# Antibody Fv variants against bacterial acyl carrier protein

Target, bacterial acyl carrier protein: MAVTKDEVFKKVQAALVDALGVDEEEVTPEATMVGDLGAESIDFLDIVFKLEKGFGIEIPRKELAPEDILTNAEYVKDGKVTPAGITELKKRMPFVNFTKFEANPNVREFSNLLTVGDLCRYVEGKVGAV

Starting Fv, numbered sequentially along each chain: VH: QVQLQESGPGLVKPSETLSLTCTVSGFSVSRGHWHWVRQAPGKGLEWLGVILGDGFTFYNTPFTSRLTISVDTSKNQFSLKLSSVTAADTAVYYCARMMGGDRDHWGQGTLVTVSS VL: EIVLTQSPDFQSVTPKEKVTITCRASQSVISYLHWYQQKPDQSPKLLIKHISQLQSGIPSRFSGSGSGTDFTLTINSLEAEDAATYYCQQGNELPLTFGQGTKLEIK

This is the structural model for those sequences.
Amino acid sequence: MAVTKDEVFKKVQAALVDALGVDEEEVTPEATMVGDLGAESIDFLDIVFKLEKGFGIEIPRKELAPEDILTNAEYVKDGKVTPAGITELKKRMPFVNFTKFEANPNVREFSNLLTVGDLCRYVEGKVGAV
Amino acid sequence: QVQLQESGPGLVKPSETLSLTCTVSGFSVSRGHWHWVRQAPGKGLEWLGVILGDGFTFYNTPFTSRLTISVDTSKNQFSLKLSSVTAADTAVYYCARMMGGDRDHWGQGTLVTVSS
Amino acid sequence: EIVLTQSPDFQSVTPKEKVTITCRASQSVISYLHWYQQKPDQSPKLLIKHISQLQSGIPSRFSGSGSGTDFTLTINSLEAEDAATYYCQQGNELPLTFGQGTKLEIK
């Protein structure tokens, strides 16, 4: 049975409302998970659990929350992600557009990196949505 | 509009169980995460644990054997039980929704004294 | 567990002066570093989320900066109402932890 992109969005939106306690209207494709919706590390654990159960998929948490890259001194210097770090982030998160982040790769801007739309694209890829 | 309010006994004897309830109004306890934080007199803030609206819990390491956090969706409440208390557990106890902005809400706090 | 160490523990400050409070994490917290203000007999109040996001209703004299392990809360021109204890808090990993606090008093 093919899952549509609209079905993915509705399920992702519902999971985010439940996990984060945000209003449905705040969950737009453009909303950032961390900066706009306030997701922290505990939230990503809950969100992953809800998405895995809701879609019947496996989601390695580091694919959505690359904390191991962002805490590694080889990849972060003086509060900025190095070119090697950007390469690792792109490998980990191919569903994300890094163009803006590459222009100003401050770790503090990480919160603007992952959007709801990006998360939907991740799930679409996992389930083969049409 | 969201309000959190702690309730429970202000005095607990050593070795007994400290029991507190946080009543949530203006928002469903079944969504988000709900925290307990305490503050001993004259001391800093100490995070105790969290419960998600679906019942999943995580407790701070020193408390894993003594702490239980639970949720009652029918009453829109979440609760704390801390067993085998000592004088070191005397503190102001806060319930909180730690989500940022207009979604960061704390109860007023309730002092619980552990004394024989 | 991530230990947050604040400096100074206490500061007596003249109004209109610039105040700087530091928070050092025992390991990187990425951007999950927050600042709370607590006035006597009150609940903590969130001032700044994610290093530098000033919360609604918080005066612009408050600002946050830093990265990774070293963070700073700045009060650019201290007001009498800013006398309080300030805590940093990390949300990068469980258990959540707070700094030991920095108490500001007005001279």

All structures and outcomes described here were predicted computationally, and none was tested in the laboratory.

## VL Y32K and VL S52E

The variant carrying VL Y32K and VL S52E was predicted to bind more weakly than the starting design, which remained the current lead. VL Y32 had rested against target V34 and E40, whereas the lysine only grazed target S41 and E67. VL E52 gained a salt bridge to target R108, but this may not have offset the lost aromatic packing.

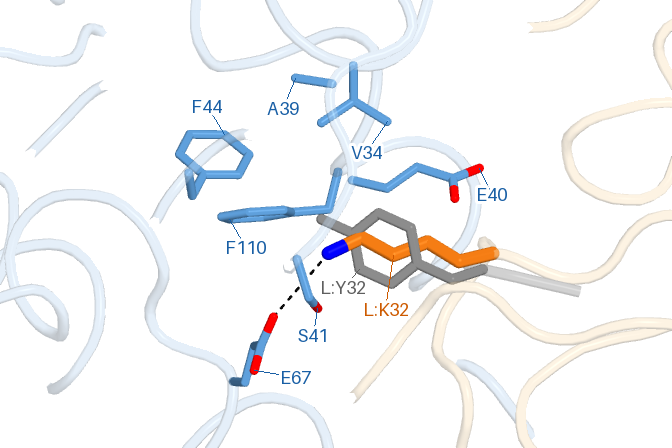
VL Y32K, with the old side chain in gray, the new one in orange and target residues, including V34, E40, S41 and E67, in blue. Here and below, any dashes link polar atoms that lie close in one sampled model; the text goes by what most predictions agree on, which may be fewer bonds.

## VH G53S and VL Q53H

With VH G53S and VL Q53H, the Fv was expected to be a stronger binder and became the current lead. The glycine had made no stable contact, while the serine hydrogen-bonded to target D46, K50 and the D18 backbone. VL H53 lost the glutamine's faint contacts with target G35 and S111. A small hydroxyl group plausibly suited this charged site, although neither replacement was tested alone.

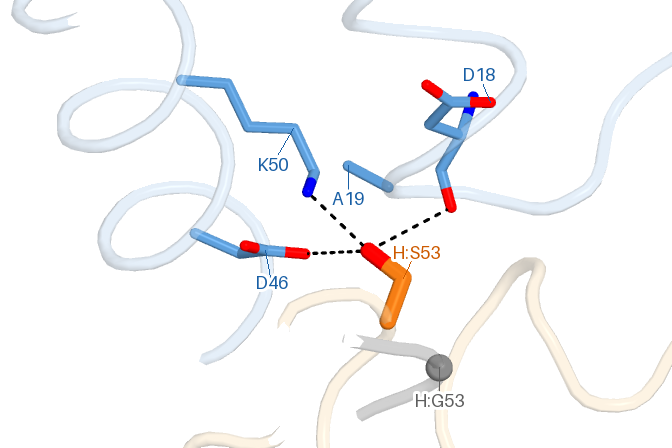
VH G53S with target D18, A19, D46 and K50.

## VL S31Y and VL L94K

Adding VL S31Y and VL L94K gave a variant predicted to bind more tightly, and both were carried forward. VL S31 had packed only against target R108; the tyrosine also reached V34, V107, F110 and S111. VL K94 merely brushed target I42 and L45, where the leucine had packed against I42. Covering a largely hydrophobic patch with a ring may have outweighed that loss.

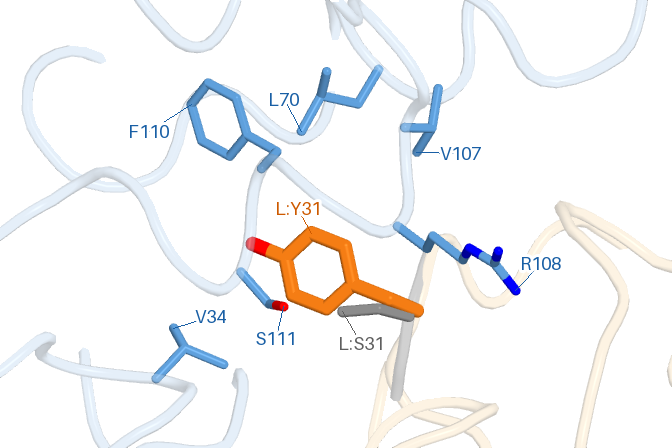
VL S31Y with target V34, V107, R108, F110 and S111.

## VH R103L and VL Y31S

VH R103L, combined with the reversion VL Y31S, was expected to give a much weaker binder than the current lead. VH R103 had contacted target V22 and the D36 backbone and formed a salt bridge with E26, while VL Y31 had covered the patch around target F110. The variant could not be placed reliably on the target, so its contacts offered no explanation.

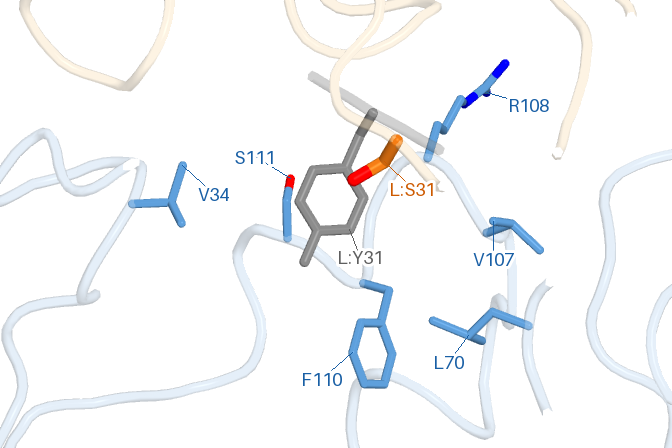
VL Y31S with target V34, V107, R108 and F110.

## VH G32M and VH H33Y

The VH G32M and VH H33Y variant was predicted to bind far more weakly. The methionine packed against target A19 and L20 but lacked the glycine's backbone hydrogen bond to D18. The tyrosine kept the histidine's bond to target D43 and added packing on I42, D43 and D46. VH S53 also lost its bond to target D18, suggesting that the added bulk had shifted the interface.

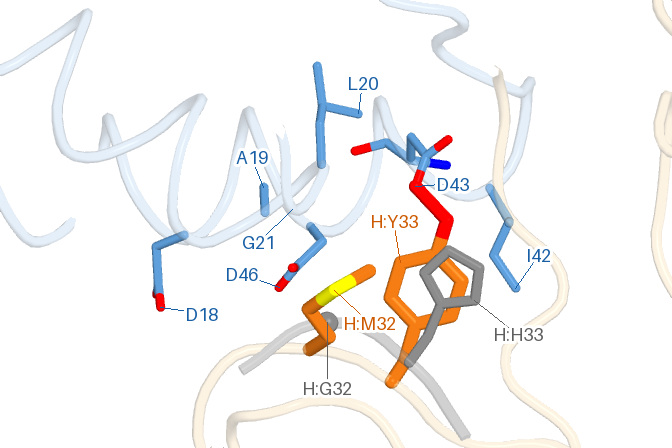
VH G32M and VH H33Y near target D18, A19, L20 and D43, with the old binder superimposed on the new pose.

## VH S53Y and VL I51Y

A much weaker binder was expected from VH S53Y with VL I51Y. VH Y53 lay against target K50, giving up the serine's hydrogen bonds to D18, D46 and K50. VL Y51 preserved the isoleucine's packing on target R108 and added a bond to its backbone. Loss of the serine's polar network seemed the likelier cause.

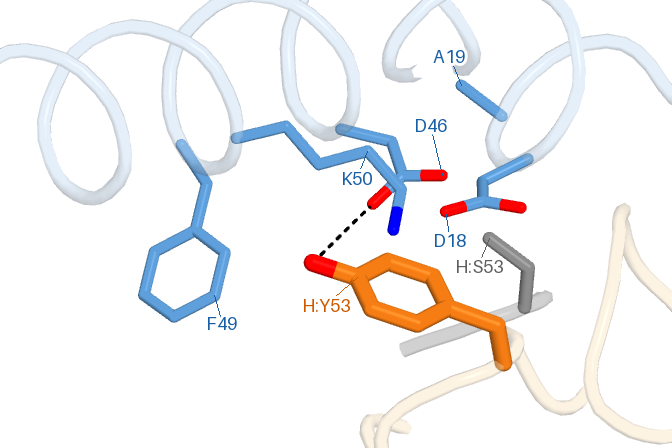
VH S53Y with target D18, D46, F49 and K50.

## VH R31N and VH G32N

Introducing VH R31N and VH G32N left the Fv predicted to bind much more weakly. VH N31 touched target D18 but lacked the arginine's salt bridge to it and its packing on V17. VH N32 only skimmed target D18 to G21, and neither it nor VH S53 bonded to the D18 backbone. Together, the replacements appeared to loosen the hold on this helix end.

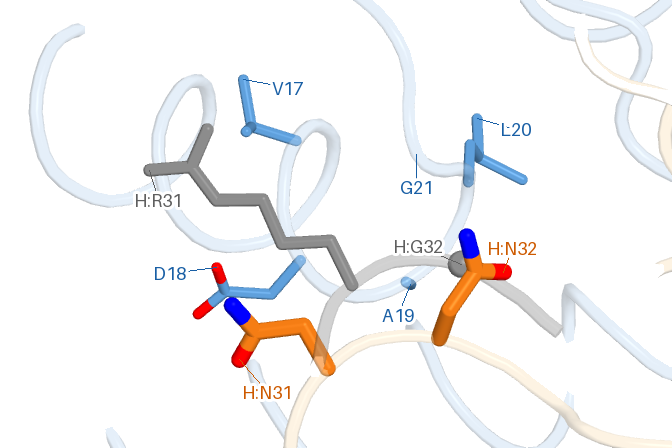
VH R31N and VH G32N with target V17 through G21.

## VL I30Y and VL N92Y

The pair VL I30Y and VL N92Y was expected to yield a far weaker binder. Like the isoleucine, VL Y30 packed against target E67, L70 and T71, and it added bonds to the P66 and E67 backbone. VL Y92 retained the backbone bond to target S41 and also engaged E67. Although VL Y31 lost contact with target V107, the contacts did not readily explain so large a decline.

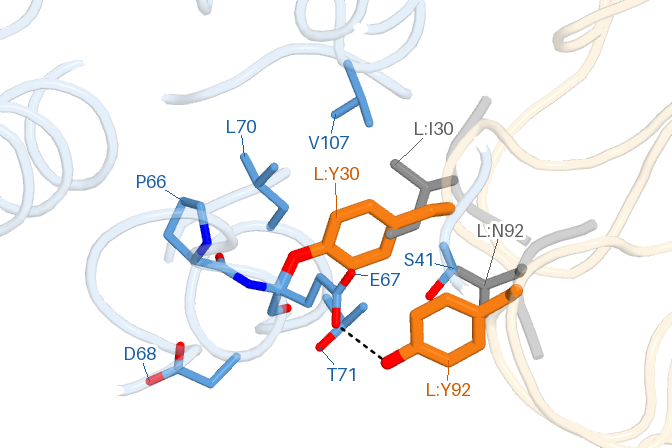
VL I30Y and VL N92Y with target S41, P66, E67, L70 and T71.

## VH S53Y and VH D54N

When VH S53Y was paired with VH D54N, the variant was predicted to bind far more weakly. The asparagine replaced a like-charge approach to target D46 with a hydrogen bond, but lost packing on F49. The tyrosine lay across target D18, A19, D46 and K50 without any of the serine's hydrogen bonds, again suggesting that packing was a poor substitute here.

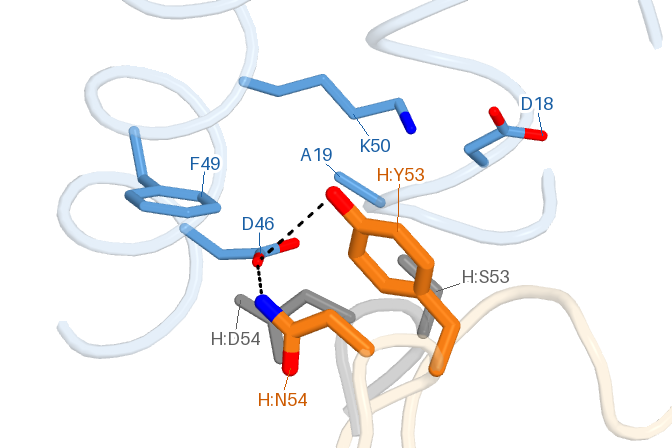
VH S53Y and VH D54N with target D18, D46, F49 and K50.

## VH F27L and VL G91L

The Fv bearing VH F27L and VL G91L was expected to be a weaker binder. The VH F27 ring had rested on target G21, which the smaller leucine scarcely reached. VL L91 packed against target E40, which the glycine had only brushed. Either lost ring contact or a nonpolar group crowding a carboxylate could have been responsible.

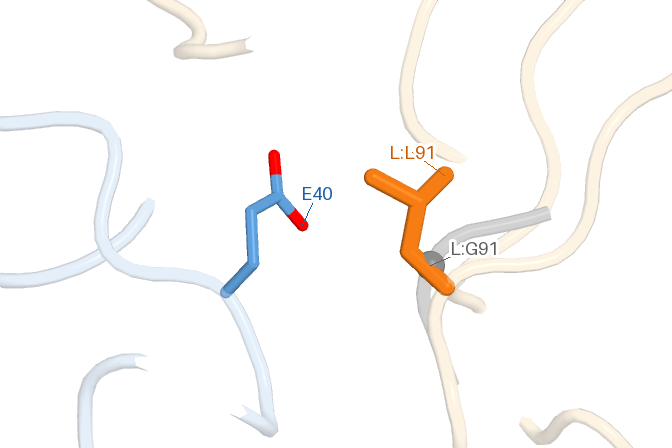
VL G91L with target E40.

## VH R31F and VL H50M

With VH R31F and VL H50M, the design was predicted to bind more weakly. VH F31 packed against target V17 and D18 but could not form the arginine's salt bridge. VL M50 stayed on target V34 and exchanged the histidine's hydrogen bond to E40 for packing, while VL Y32 lost contact with target S41. Poorer pairing with the acidic residues may have contributed.

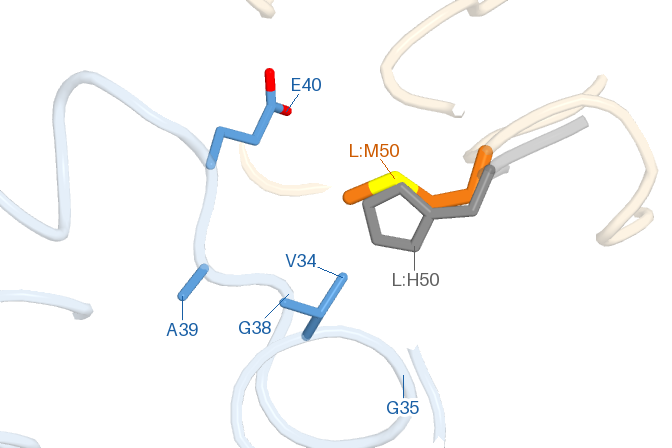
VL H50M with target V34, G38 and E40.

## VH S53A and VL N92Y

Combining VH S53A with VL N92Y was expected to produce a weaker binder. Lacking the hydroxyl, VH A53 lost the serine's hydrogen bonds and hardly touched target D18, though VH D54 regained a salt bridge to target K50. VL Y92 kept the backbone bond to target S41 and added packing on E67. The result fitted a role for the hydroxyl, but VL N92Y had also appeared in an earlier unfavorable pair.

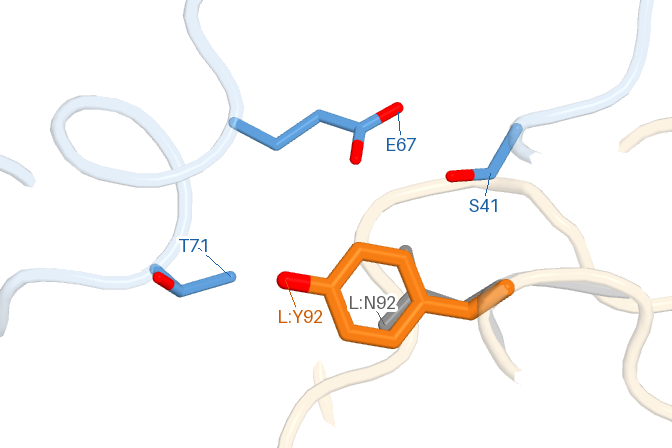
VL N92Y with target S41, E67 and T71.

## VH D54S and VL H53Q

The variant with VH D54S and the reversion VL H53Q was predicted to bind more tightly and became the current lead. VH D54 had held a negative charge near target D46; the serine instead hydrogen-bonded to D46 through both side chain and backbone and still packed against F49. VH S53 gained a backbone bond to target D46 as well. VL Q53 bonded to the target G35 backbone, where the histidine had made no lasting contact. Relief of repulsion probably helped, but either replacement could have contributed.

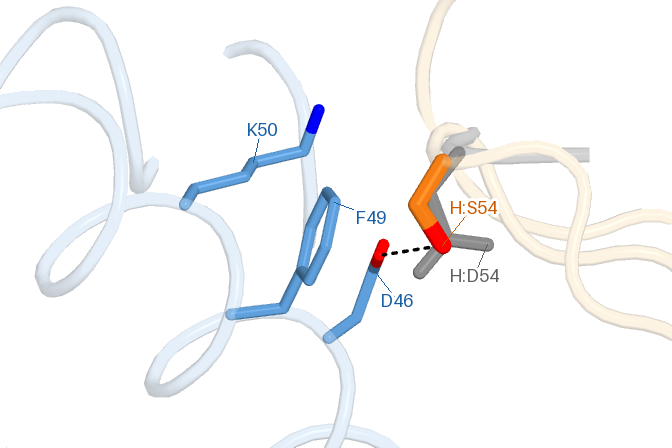
VH D54S with target D46, F49 and K50.

## VH G32E and VL Y31H

Relative to this new lead, VH G32E with VL Y31H was expected to give a much weaker binder. VH E32 kept the backbone bond to target D18 and packed against L20 and G21, but VH R97 lost its bond to target G21. VL H31 held target F110 and S111 without reaching V34 or V107. Both crowding in VH and reduced hydrophobic coverage in VL were plausible causes.

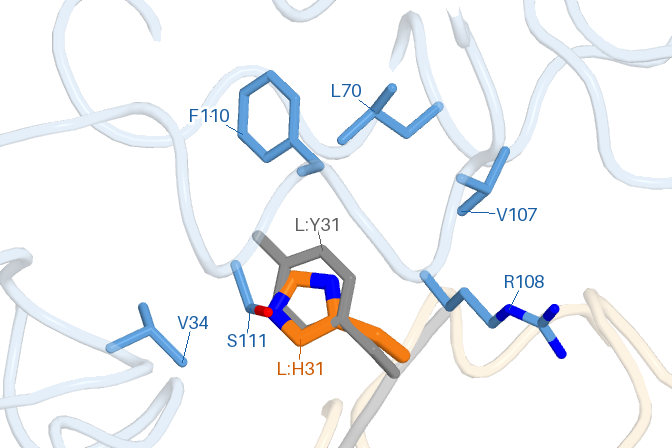
VL Y31H with target V34, V107, F110 and S111.

## VH G32L and VH G101Y

The VH G32L and VH G101Y variant was predicted to bind more weakly. VH L32 retained the backbone bond to target D18 and added contact with L20, while VH Y101 traded the glycine's backbone bond to target L37 for packing. VH R97 again lost its bond to target G21. The glycines may have allowed a close approach that larger residues hindered.

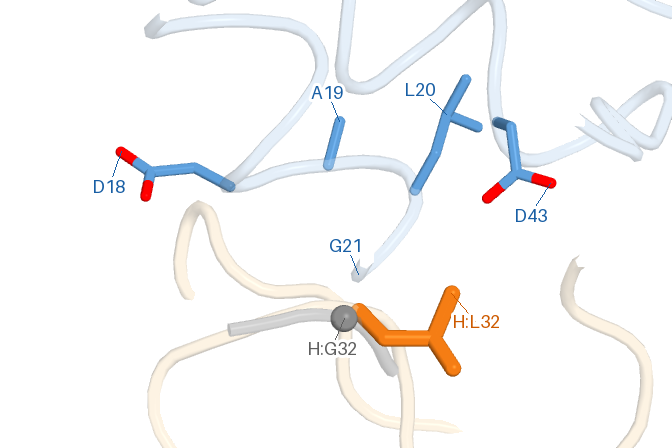
VH G32L with target D18, A19, L20 and G21.

## VH R31K and VL H50F

With VH R31K and VL H50F, the Fv was predicted to bind about as tightly as the current lead, which was retained. VH K31 packed against target V17 and D18 without the arginine's salt bridge. VL F50 kept contact with target V34 and G38 and packed against E40 instead of hydrogen-bonding to it. Neither polar interaction seemed essential when the positive charge and the ring were preserved.

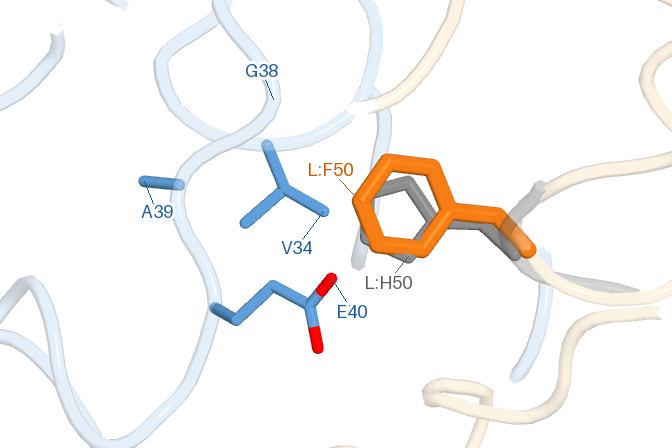
VL H50F with target V34, G38 and E40.

## Final design and predicted preferences

The best design overall carried VH G53S, VH D54S, VL S31Y and VL L94K, and was expected to be a much stronger binder than the starting Fv.

Final sequence: VH: QVQLQESGPGLVKPSETLSLTCTVSGFSVSRGHWHWVRQAPGKGLEWLGVILSSGFTFYNTPFTSRLTISVDTSKNQFSLKLSSVTAADTAVYYCARMMGGDRDHWGQGTLVTVSS VL: EIVLTQSPDFQSVTPKEKVTITCRASQSVIYYLHWYQQKPDQSPKLLIKHISQLQSGIPSRFSGSGSGTDFTLTINSLEAEDAATYYCQQGNEKPLTFGQGTKLEIK

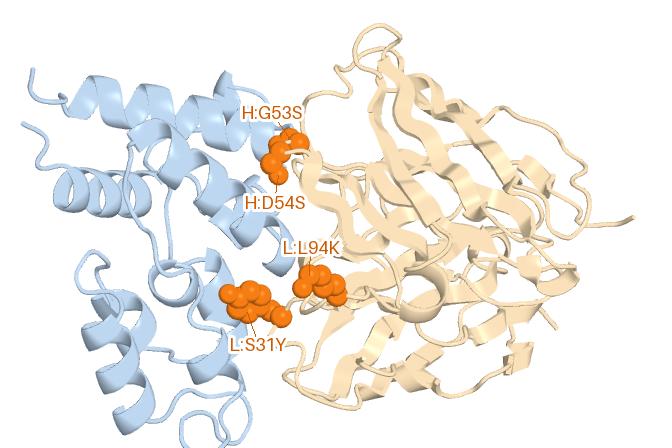
The final complex, with the target in pale blue, the binder in pale orange and side chains that differ from the start as orange spheres.

Because replacements were made in pairs, preferences at single positions remained inferences. In VH, the predictions favored small, neutral hydrogen-bonding residues at 53 and 54, facing target D18, D46 and K50. They also favored glycines at VH 32 and 101, against the backbone of target D18 and L37, a positive side chain at VH 31 near target D18, and a ring at VH 27 over target G21.

In VL, they favored tyrosine at 31 across target V34, V107 and F110, rings at VL 32 and 50 beside target E40, and retention of VL I30 against target E67, L70 and T71. They disfavored a negative charge next to target D46 and added bulk at VH 32, 53 and 101 or VL 30, 91 and 92, even where the larger side chain made new contacts.